User: The target is a bacterial transcription regulator, an AsnC/Lrp ligand binding domain-containing protein.

Target sequence: MSAKAFVMVKVEPAATRKVVEQLKKLSGAVVYEVLGPYDIVLDIEADTQKDLTAVLRNSVRTQVGVTVSVTCICF

Starting nanobody: QVQLQESGGGLVQPGGSLRLSCAASGSIYKINVMGWYRQDPGKGRELVALIDDDLNPKYAGSVKGRFTISRDNAKNTVYLEMSSLKPEDTAVYYCNAEQYPSRYIEIYFWGQGTQVTVSS

Backbone model:
Amino acid sequence: MSAKAFVMVKVEPAATRKVVEQLKKLSGAVVYEVLGPYDIVLDIEADTQKDLTAVLRNSVRTQVGVTVSVTCICF
Amino acid sequence: QVQLQESGGGLVQPGGSLRLSCAASGSIYKINVMGWYRQDPGKGRELVALIDDDLNPKYAGSVKGRFTISRDNAKNTVYLEMSSLKPEDTAVYYCNAEQYPSRYIEIYFWGQGTQVTVSS
């Protein structure tokens, strides 16, 4: 396995269901709705660090309704 | 947590100019990158410009030469000077801040957005 991160995501309350639906479409991602200071936790893998960075930037961090994201990169 | 407050949006004619501002407050960590994204309804947010804490800018090709990003590190405030505005620049503009507290942790914050409308 090449690259992996856990991402904690906070979303506007009205947008949570739509953001979850969009994130579940990502290959290599497991999506958890959680109770806590964040609303969603992603377990996400990609073939390379470059691919992981691209998915995070283009498909996770920029989702409409996301207000904060915290990426914890796995080593 | 960091809070981002945008201002400066509005309605302007083609060829006109606007200046957007975004102030960050509540930061515990250095803000490594600040910037602007924009969004049409039904689409994701697209990069417009970024600026790091050494004041090195990066621009999307569609705005290069027309937009200027700048940053006041003492105030944690980023600005976007927009000139030669086109109808295609119509969007909600979102302020963004990025923090890297360690090599393993990246934190991204978004403002609530300010509308820019370019229309004759």

All structures and binding outcomes here are computed, not measured.

Numbering each chain sequentially, what does E98A/Y104F/Y108M do in the nanobody's CDR3?

Reply: The variant scores far below the start. Originally, binder Y104 touches target I73 and F75, Y108 hydrogen-bonds to target R61 and S69, and E98 has no steady partner. The variant cannot be placed reliably, so no single mutation takes the blame.

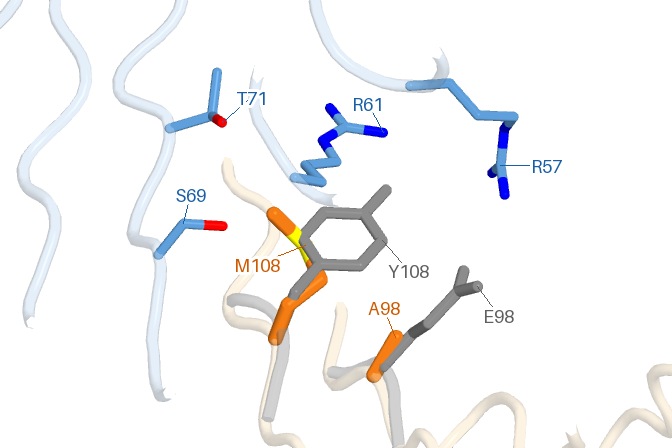
Y108M and E98A are overlaid on the earlier pose, with old side chains gray, new ones orange and target R57, R61, S69 and T71 blue. Here and below, any dashes link polar atoms that lie close in one sampled model; the discussion ignores those that don't recur across predictions.

User: What about I105K/E106P?

Reply: Predicted affinity falls sharply from the start, and no dependable pose emerges. Binder I105 only grazes the target, but E106 forms a salt bridge with target R61 and a backbone hydrogen bond with T71. Proline lacks an amide hydrogen and could disrupt that pairing, though lysine may also contribute.

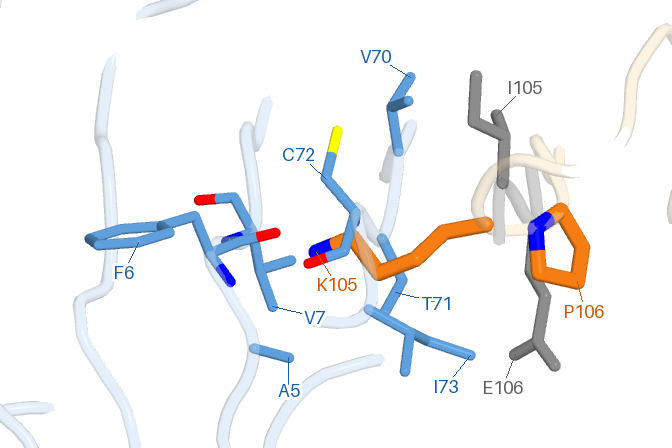
E106P and I105K are overlaid on the earlier pose beside target V70 through I73.

User: And N96F/Y108F?

Reply: This comes out ahead in the prediction and becomes the current lead. Without its hydroxyl, binder residue 108 loses its hydrogen bond to target R61 but still rests against it, while binder E98 gains a salt bridge to that arginine. Position 96 makes no steady contact before or after, and the two mutations' effects cannot be separated.

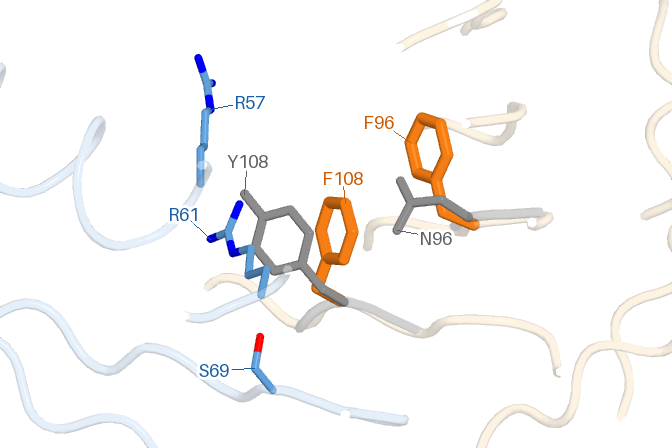
Y108F and N96F appear with target R57, R61 and S69.

User: How does Y104F/I105V/F108D compare?

Reply: The modelled interface improves, and all three mutations carry forward. Binder D108 trades ring packing for a salt bridge with target R61. Framework Y37 also engages R61 and Q39 meets target V64, although W110 loses its bond to the R61 backbone. Binder positions 104 and 105 change their contacts little, so charge pairing is a plausible but unisolated cause.

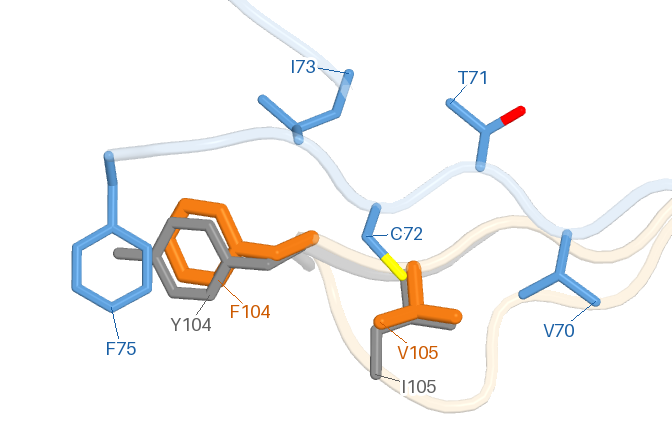
Y104F and I105V are shown along target V70 through I73 and F75.

User: What happens with P101L/I107V?

Reply: Predicted affinity is about level, so the current lead stays. Binder position 101 has no steady contact either way, and valine at 107 meets target V70 as isoleucine does. Binder V105 gains packing against target C72, while framework R45 loses it with target V64.

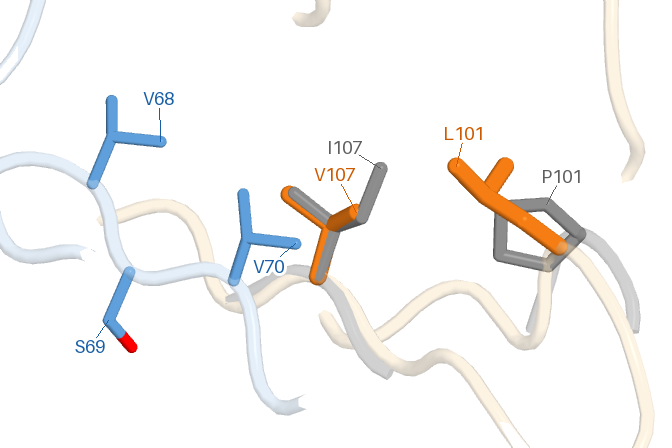
I107V and P101L are shown with target V68, S69 and V70.

User: And F104Y/I107L?

Reply: It lands far behind the current lead, with no trustworthy predicted pose. In the lead, binder F104 contacts target I73 and F75, and I107 lies against target V70. These contacts do not explain so large a drop from conservative mutations, especially as earlier designs accommodate Y104.

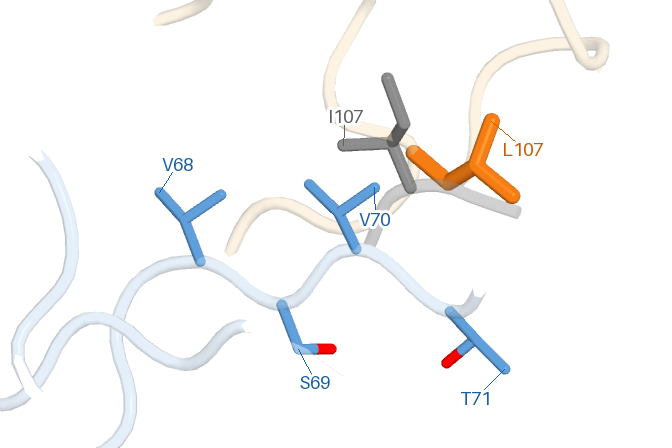
I107L is overlaid on the earlier pose near target V68 through T71.

User: What does P101L/E106W/I107V give?

Reply: Predicted affinity rises, making this the current lead. Binder position 106 gives up salt bridges to target R57 and R61, keeps its backbone bond to T71, and now lays an indole against L56, T71 and I73. Since P101L/I107V alone changes little, tryptophan probably supplies the gain by covering this largely nonpolar patch.

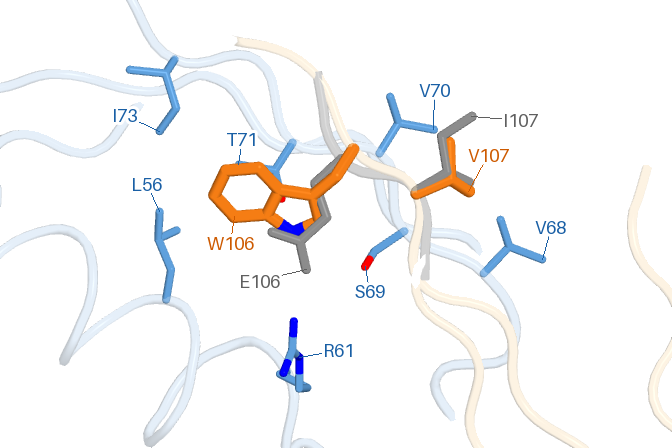
E106W and I107V appear with target L56, R61, V70, T71 and I73.

User: How about V105T/W106E/D108Y?

Reply: The variant scores far below the current lead and has no reliable placement. It removes the binder's indole from the target L56 patch and its aspartate from target R61, and makes the residue facing target C72 more polar. Any of these could matter.

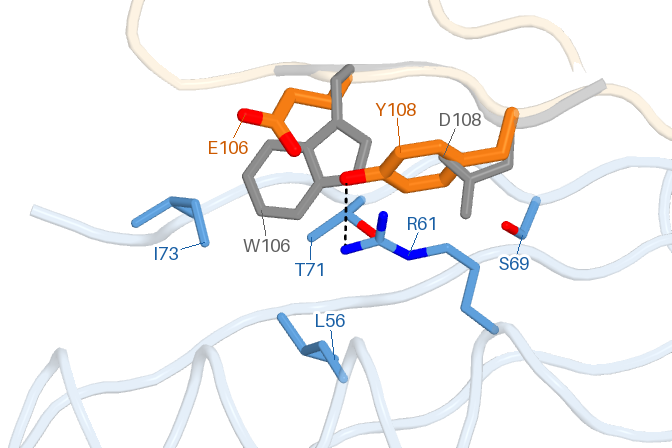
D108Y and W106E are drawn with target L56, R61, S69, T71 and I73.

User: And F96N/V105T/W106E?

Reply: The modelled interface deteriorates greatly. In the current lead, binder F96 has come to rest against target R61, a contact asparagine loses. Binder T105 only brushes target C72, and E106 exchanges the tryptophan's packing for a salt bridge to R61. Framework contacts shift too. Even with binder E98 reaching target R57, added charge pairs apparently cannot replace the lost packing.

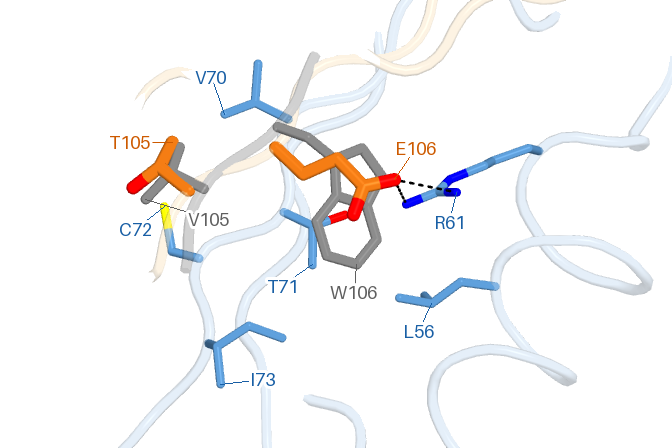
W106E and V105T appear beside target L56, R61 and V70 through I73.

User: What is the result of E98G/F109W?

Reply: Predicted affinity falls steeply. Glycine removes binder E98's salt bridge to target R61. Binder W109 still touches target V68, but W106 loses its packing against target L56, T71 and I73. Either the flexible glycine or the larger ring may shift the loop.

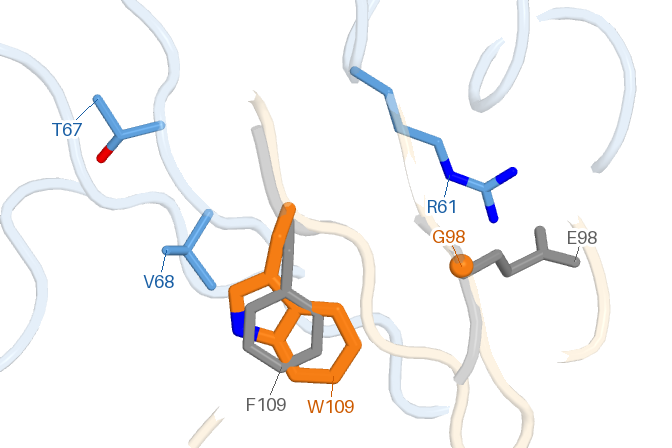
F109W and E98G are shown with target R61, T67 and V68.

User: What about F96H/D108E?

Reply: This comes out behind in the prediction. Binder H96 hardly reaches target R61, where phenylalanine makes a packing contact, while E108 preserves both the R61 salt bridge and the backbone bond to target S69. Poorer cover of the arginine may be responsible, though the longer acid could also fit less well.

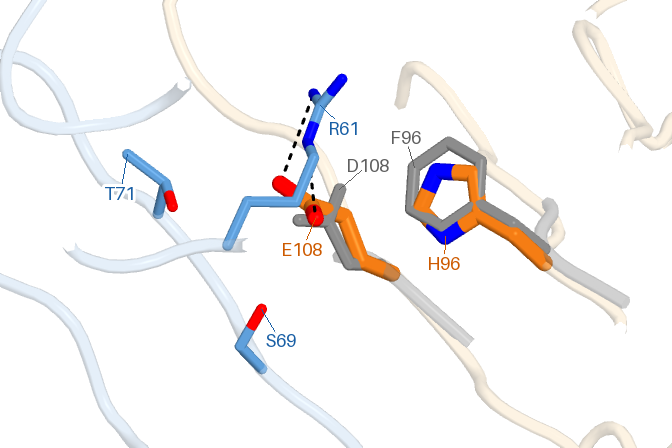
D108E and F96H are drawn near target R61, S69 and T71.

User: And F104Y/D108Q?

Reply: It scores below the current lead. Binder Y104 keeps the phenylalanine's contacts. Neutral Q108 hydrogen-bonds to target S69 and T71 but forfeits the salt bridge with R61, and binder W106 slips off target L56. This suggests that the new hydrogen bonds do not make up for the charge.

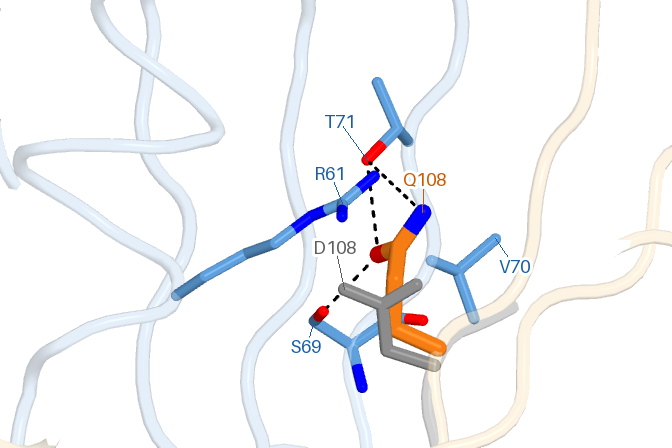
D108Q appears with target R61, S69, V70 and T71.

User: How does F104N/D108S/F109Y fare?

Reply: The modelled interface deteriorates. Binder N104 still meets target I73 and F75, and Y109 still meets target V68. Binder S108 retains backbone pairing with target S69 but lacks the R61 salt bridge. That is the clearest loss, although three simultaneous mutations leave the cause open.

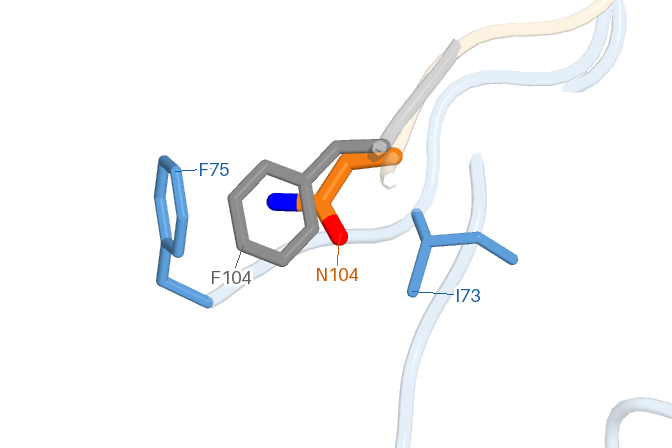
F104N is shown beside target I73 and F75.

User: What about F96L/F104Y/V107M?

Reply: The prediction is essentially unchanged, and the current lead is kept. Each replacement preserves its predecessor's contacts: binder L96 with target R61, Y104 with target I73 and F75, and M107 with target V70. In this combination, the three sites seem to allow some variety in shape.

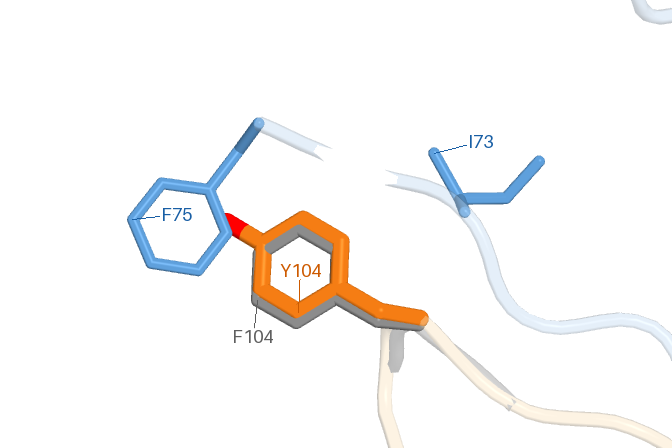
F104Y is drawn with target I73 and F75.

User: And F96N/W106E/D108Y?

Reply: Predicted affinity falls a long way. Binder N96 loses contact with target R61, E106 keeps only its backbone bond to target T71, and Y108 replaces the R61 salt bridge with a hydrogen bond and packing. Framework Y37 and R45 lose contacts while W110 gains some. The CDR3 backbone pairing survives, which suggests that the side chains around it matter greatly.

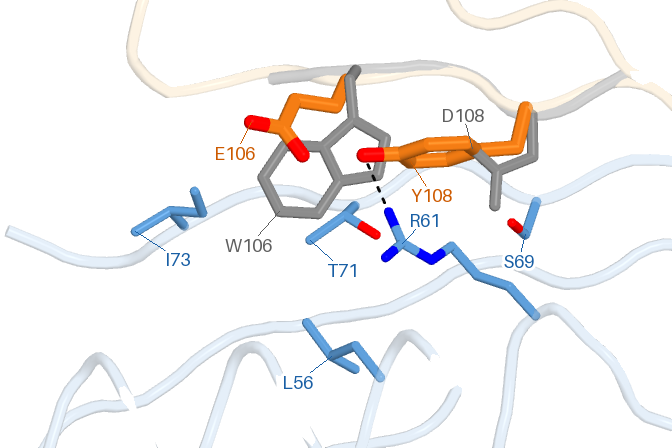
W106E and D108Y appear with target L56, R61, S69, T71 and I73.

User: What does F104I/F109L do?

Reply: The variant comes out far behind in the prediction. Binder I104 maintains the contacts with target I73 and F75, but L109 leaves target V68 and merely grazes T67. Leucine may lack the ring's reach, though a cost at 104 cannot be excluded.

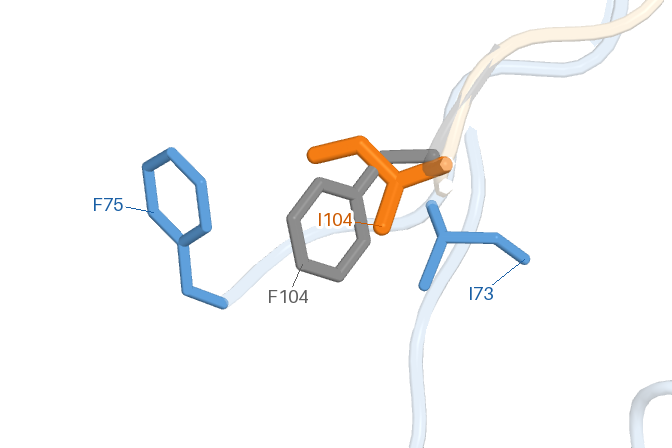
F104I is shown next to target I73 and F75.

User: And W106S/V107W?

Reply: It scores far below the current lead. Binder S106 keeps the backbone bond to target T71 but loses the packing with L56, T71 and I73, and framework Y37 loses its hydrogen bond to target R61. Binder W107 simply contacts target V70, as valine does. Neighbouring side chains in a strand point opposite ways, which probably stops this tryptophan from replacing the lost one.

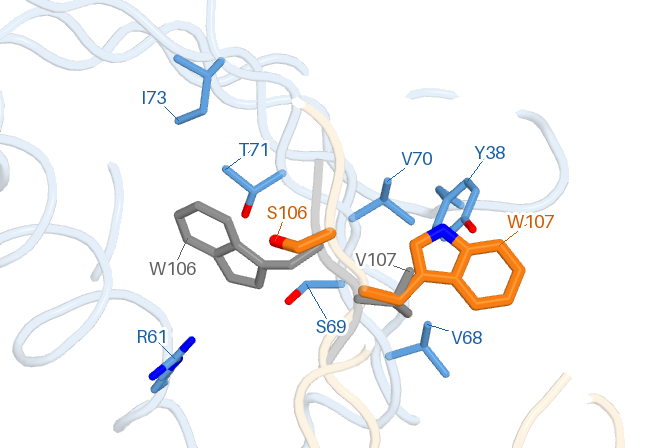
W106S and V107W appear with target Y38, R61, V70, T71 and I73.

User: Which design is best overall, and what does this target want?

Reply: The best in the predictions carries N96F/P101L/Y104F/I105V/E106W/I107V/Y108D. It scores far above the start, with a confidently modelled interface.

Its sequence: QVQLQESGGGLVQPGGSLRLSCAASGSIYKINVMGWYRQDPGKGRELVALIDDDLNPKYAGSVKGRFTISRDNAKNTVYLEMSSLKPEDTAVYYCFAEQYLSRFVWVDFWGQGTQVTVSS

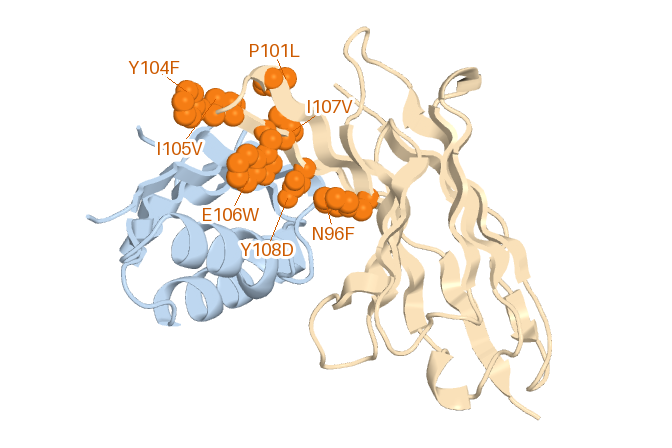
The whole final complex shows the target in pale blue and the binder in pale orange, with side chains that differ from the start as orange spheres.

The predictions favor a binder that pairs along the target's strand, with the backbones of binder 104, 106, 108 and 110 bonding to target I73, T71, S69 and T67. The best-supported side chain choice is tryptophan at 106, covering target L56, T71 and I73. Around target R61, they favor the binder acids E98 and D108, a hydrophobic residue at 96, and framework Y37 and W110.

Binder F104, V105, V107 and F109 add nonpolar packing against target F75, C72, V70 and V68 respectively, while framework Q39 and R45 hold the target loop at V64 and T62. Positions 96, 104 and 107 tolerate some substitution, depending on context.

Variants fare poorly in the predictions when they replace W106 with a small or charged residue, put proline in the paired strand, remove either acid, make 96 or 105 polar, or swap out F109. Those mutations come in combinations, so each individual warning remains an inference.